The starting design was a nanobody (VHH) of 115 residues, and modelling could not settle how it sat on its target, a cell division inhibitor from Aureicoccus marinus. Nothing was tested at the bench: every structure and every effect on binding described here was computed.

Target sequence: MTIYHIESRLYLPISVHEAWDFLSSPANLLKITPSKVKFSMLQPKEEGFYEGQVFVYQLSPLPGFTTRWVSEISTIKPKEYFIDIQLAGPYKLWHHQHQIHPVDEGVEIRDLVHYALPMGLLGKLAQSLFIKKQLLETFRYREDKLKGFFGSLAGHKSHLTIQPLKTNG

Starting nanobody sequence: EVQLVESGGGLVQTGDSLRLSCAASGSDVSSDLVAWFRQAPGKQRELVARVMRDGSTKYADFAKVRFTISRDTAKQTVYLQMSSLRPEDTAVYYCAVIFRGQQYWGQGTQVTVSS

Residues are numbered sequentially along each chain, not by an antibody scheme. Each design was made by mutating the best nanobody so far, called the parent sequence.

With L33Y installed in CDR1, the nanobody was predicted to be a better binder. It now took up a defined position, with Y33 resting against V54 and L87 of the target. Both are nonpolar strand residues, and the broad tyrosine ring probably covered them more fully than leucine could. The mutation was carried forward.

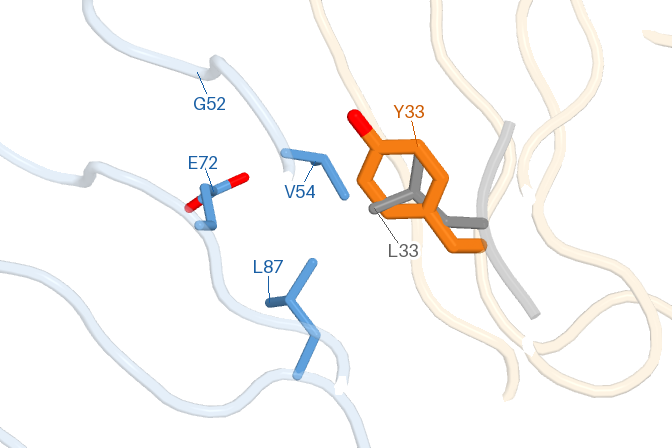
L33Y near target residues V54, E72 and L87, with the old side chain in gray, the new one in orange and the target in blue. Throughout, dashed lines are the polar contacts of just the one model drawn; the text follows the consensus of the predictions, so the two can differ.

The next design carried Q103L in CDR3, and its predicted affinity rose far above that of the parent sequence. Glutamine and leucine made the same contacts, a backbone hydrogen bond to target Q43 and packing against target V54, but a hydrocarbon side chain is plausibly a better neighbour for valine than a polar amide. Elsewhere, binder K58 settled against target S74 and binder I98 against target L87, while binder R100 lost a backbone hydrogen bond to target R68. Part of the gain may have come from this wider adjustment. L103 joined Y33 in the parent sequence.

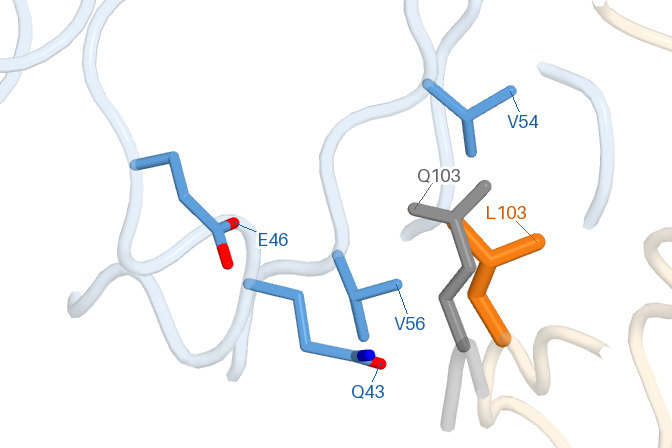
Q103L with target residues Q43, V54 and V56.

The computed effect of R50Y, in CDR2, was strongly negative. Binder R50 had formed a salt bridge with target E72, and with tyrosine in its place the nanobody could no longer be positioned reliably. Tyrosine can donate a hydrogen bond but offers a carboxylate no positive charge, which suggested that the ion pair helped anchor the complex. R50 was retained.

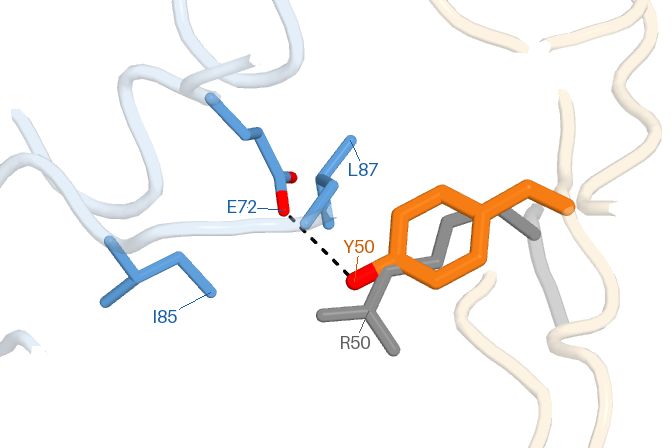
R50Y with target residues E72, I85 and L87.

With K58Y, also in CDR2, predicted binding deteriorated sharply against the parent sequence. The lysine had lain along target S74 and donated a hydrogen bond to its backbone, whereas the tyrosine design had no well-defined binding mode. A rigid ring may have been unable to follow the path of the slender, flexible lysine. The mutation was dropped.

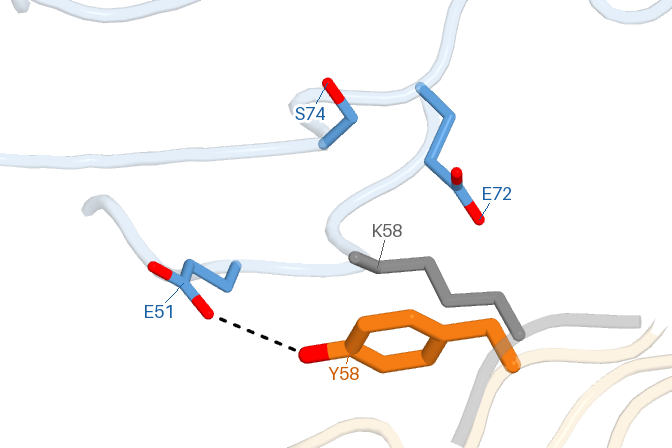
K58Y with target residues E51, E72 and S74.

With R50H installed, the nanobody was modelled as a far inferior binder. The arginine that paired with target E72 was again gone, and the placement again became uncertain. Histidine is shorter than arginine and mostly uncharged at neutral pH, so it probably supplied neither the reach nor the charge. The parent sequence kept its arginine.

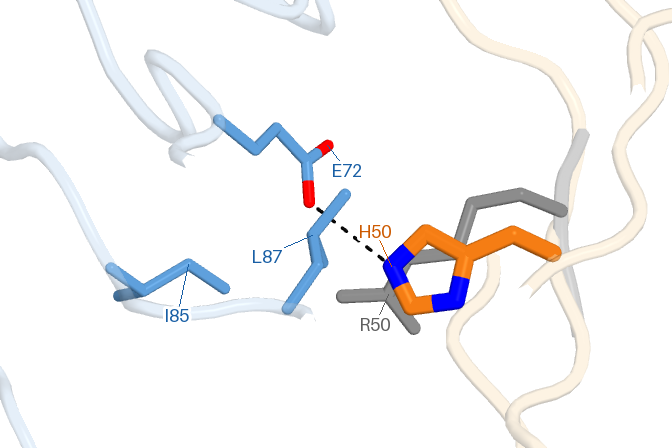
R50H with target residues E72, I85 and L87.

A design spanning CDR1 and CDR3 carried D32S/I98L/R100Q, and its predicted affinity roughly matched that of the parent sequence. Binder D32 had only brushed target A88, and binder R100 target R68; neither replacement made a lasting contact. Leucine at 98 stayed against target V70 but gave up the isoleucine's contact with target L87, and binder Q102 no longer rested on target R68. These contacts seemed to matter little, although opposing effects could have cancelled. None of the mutations was carried forward.

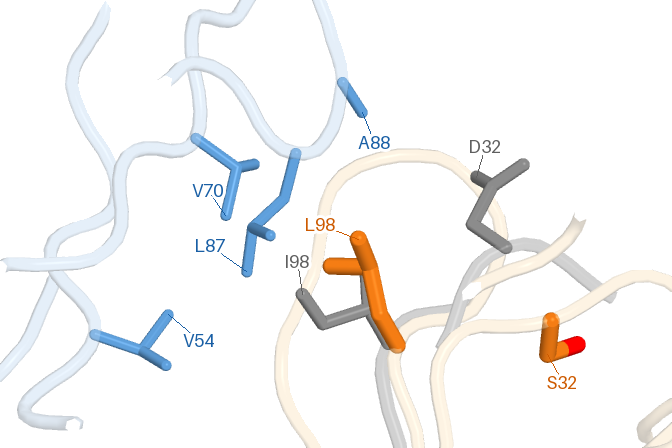
I98L and D32S with target residues V70, L87 and A88.

The expected effect of K58L on binding was negative. Leucine only grazed target E72 and S74, and its side chain had no donor to replace the lysine's hydrogen bond to the S74 backbone. The penalty was milder than with tyrosine, but both results suggested that this CDR2 position needed a long, flexible side chain with a polar tip. K58 stayed.

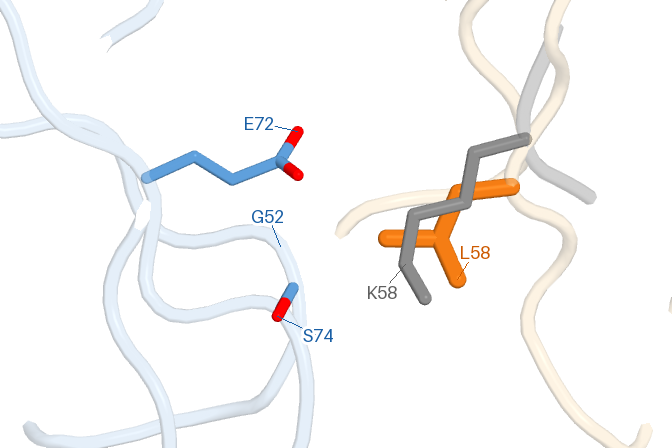
K58L with target residues G52, E72 and S74.

With L103M in CDR3, modelled binding weakened relative to the parent sequence. Methionine preserved the backbone hydrogen bond to target Q43 and the contact with target V54, and binder Q102 even gained a hydrogen bond to target R68. The contacts therefore did not explain the decline. Possibly the branched leucine fitted better, or cost less to immobilize than the more flexible methionine. Leucine was kept.

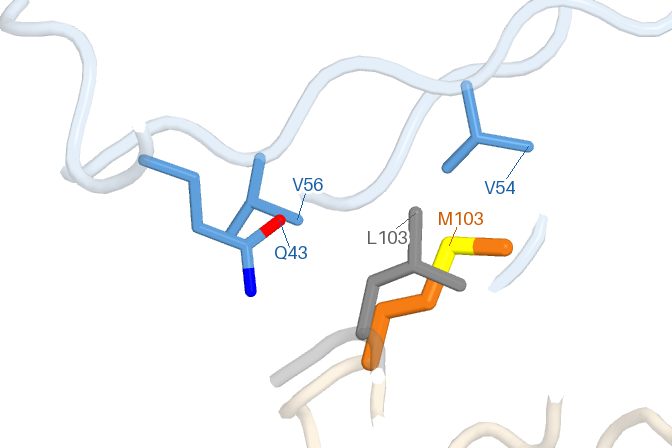
L103M with target residues Q43, V54 and V56.

With L103R installed, the nanobody was predicted to be a much poorer binder. Leucine had sat against target V54 with its backbone bonded to target Q43, but the arginine design found no dependable orientation. A long, charged side chain would probably have had to shed water beside the valine with little in return. The parent sequence was unchanged.

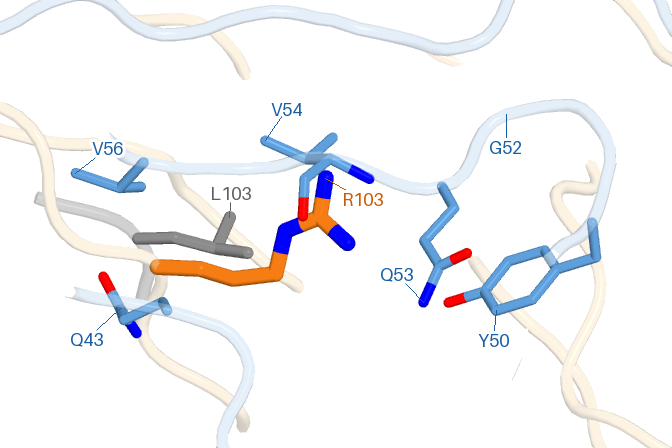
L103R laid onto the pose of the parent sequence, with target residues Q43, V54 and V56.

Another design carried Y33K in CDR1, and its computed affinity fell far below that of the parent sequence. Without the ring that had covered target V54 and L87, the arrangement of the complex was left in doubt. Lysine's narrow chain and charged tip were likely a poor match for these nonpolar residues. Y33 remained.

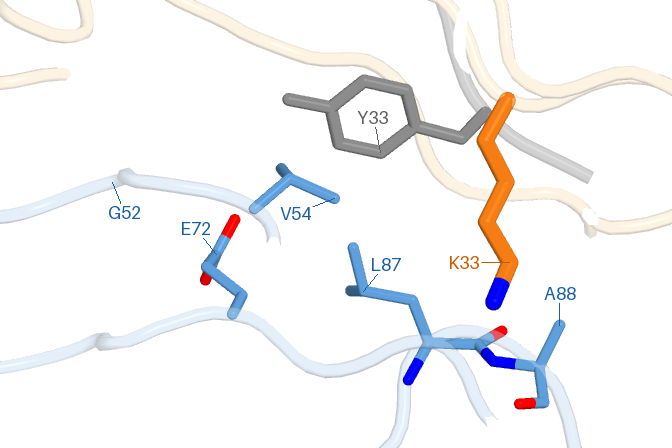
Y33K laid onto the pose of the parent sequence, with target residues V54, E72 and L87.

The predicted effect of D28N, also in CDR1, was essentially neutral. Neither aspartate nor asparagine engaged the target consistently, so removing the negative charge presumably changed little at the interface. The mutation was not adopted.

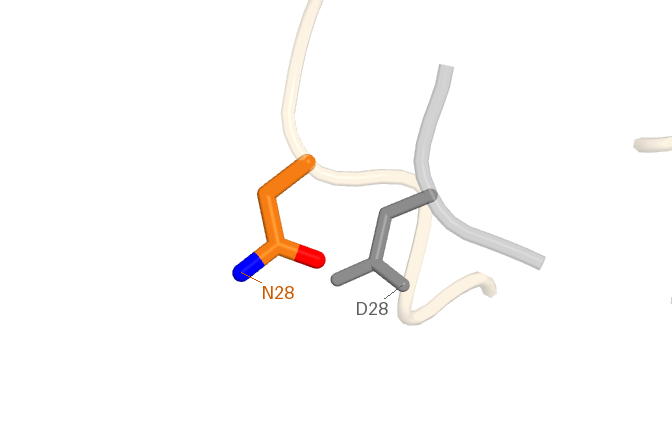
D28N, with no target residue close enough to be drawn.

With L103H, computed binding deteriorated markedly against the parent sequence. Histidine still lay against target V54, but the backbone hydrogen bond to target Q43 disappeared, as did the contact between binder I98 and target L87. The flat, polar ring may have shifted CDR3, which would explain how a side-chain change cost a bond made by the backbone. L103 was again retained.

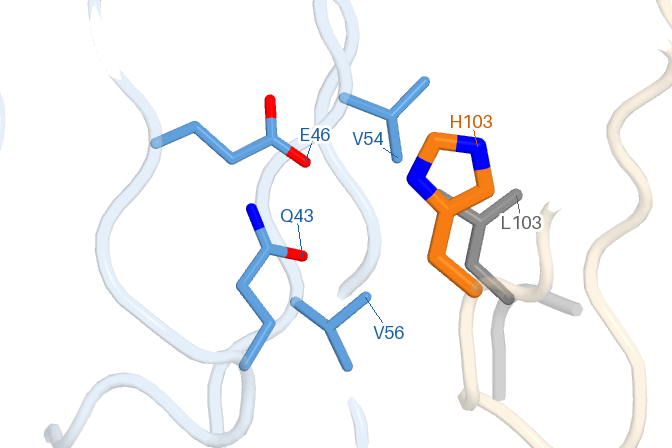
L103H with target residues Q43, V54 and V56.

With D32Q/R50F/L103Y installed, one mutation in each CDR, the nanobody was expected to bind far less well. It could not be placed with any certainty. The mutations replaced the aspartate that skimmed target A88, the arginine paired with target E72 and the leucine beside target V54. Earlier results at 50 and 103 made both likely contributors, but their shares could not be separated. The design was set aside.

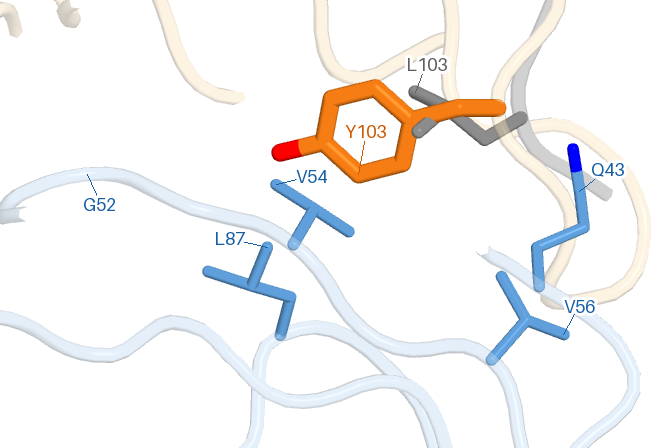
L103Y laid onto the pose of the parent sequence, with target residues Q43, V54 and V56.

The next design carried Y33V, and its predicted affinity decreased relative to the parent sequence. Valine kept the contact with target L87 but did not reach target V54, whereas tyrosine had touched both. Together with the leucine and lysine results, this suggested that nonpolar character alone was insufficient at position 33 and that the breadth of the ring mattered. Tyrosine stayed.

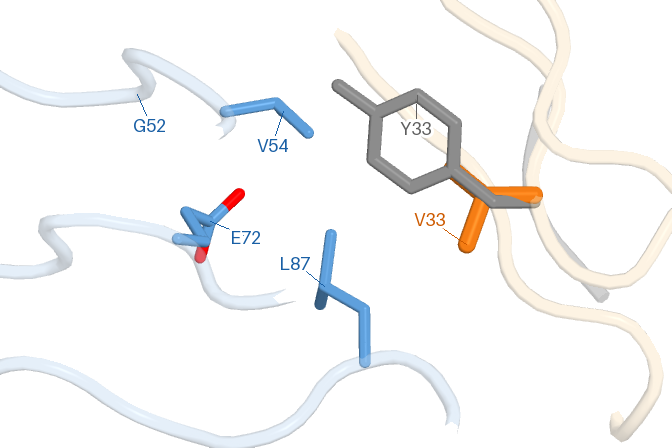
Y33V with target residues V54, E72 and L87.

The modelled effect of S31N/I98L/G101F on binding was positive. In CDR1, position 31 had no persistent target contact before or after. In CDR3, L98 again kept the contact with target V70 and lost that with target L87. F101 preserved the glycine's backbone hydrogen bond to target R68 and added packing against target R68, V70 and A88, while binder Q102 ceased to rest on R68. The phenyl ring was the likeliest source of the gain, since it covered surface that glycine could not, but no design tested it alone. All three mutations were carried forward.

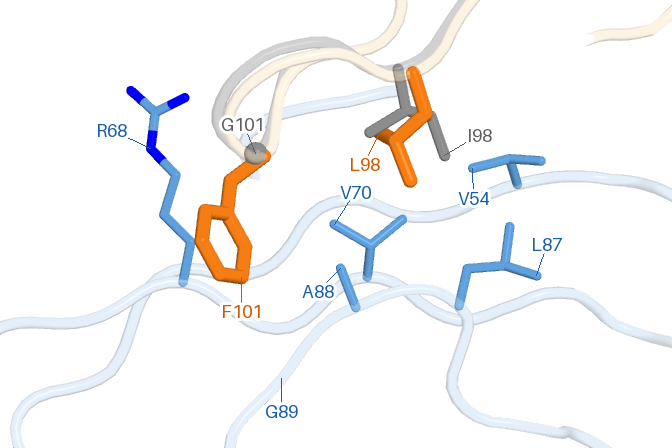
G101F and I98L with target residues R68, V70, L87 and A88.

The best design overall thus carried S31N/L33Y/I98L/G101F/Q103L. It was predicted to bind far better than the starting nanobody, through a well-defined interface lying mostly on the target's strands.

Final nanobody sequence: EVQLVESGGGLVQTGDSLRLSCAASGSDVSNDYVAWFRQAPGKQRELVARVMRDGSTKYADFAKVRFTISRDTAKQTVYLQMSSLRPEDTAVYYCAVLFRFQLYWGQGTQVTVSS

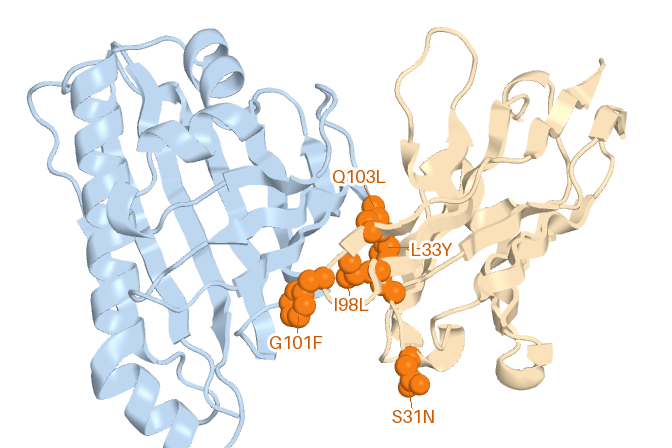
The final complex, with the target in pale blue, the binder in pale orange and the side chains that differ from the start as orange spheres.

Against this target, the predictions favored covering the nonpolar strand residues V54, V70, L87 and A88 with side chains of suitable shape. That meant a broad aromatic ring at binder position 33, which in the final complex lay on target L87, and leucine at 103, against target V54 and with its backbone bonded to target Q43. Phenylalanine at 101 probably helped, and either isoleucine or leucine at 98 could meet target V70. Binder M52 added packing on target L87, and the framework residues F37, Q44 and L47 between them covered target Y50 and G52, although none of these was varied.

The predictions also favored two long, positively charged side chains in CDR2: R50, to pair with target E72, and K58, to hydrogen bond with the backbone of target S74. They disfavored rings at either position, leucine at 58, a small or charged residue at 33, and polar or charged residues at 103, where even methionine fell short of leucine.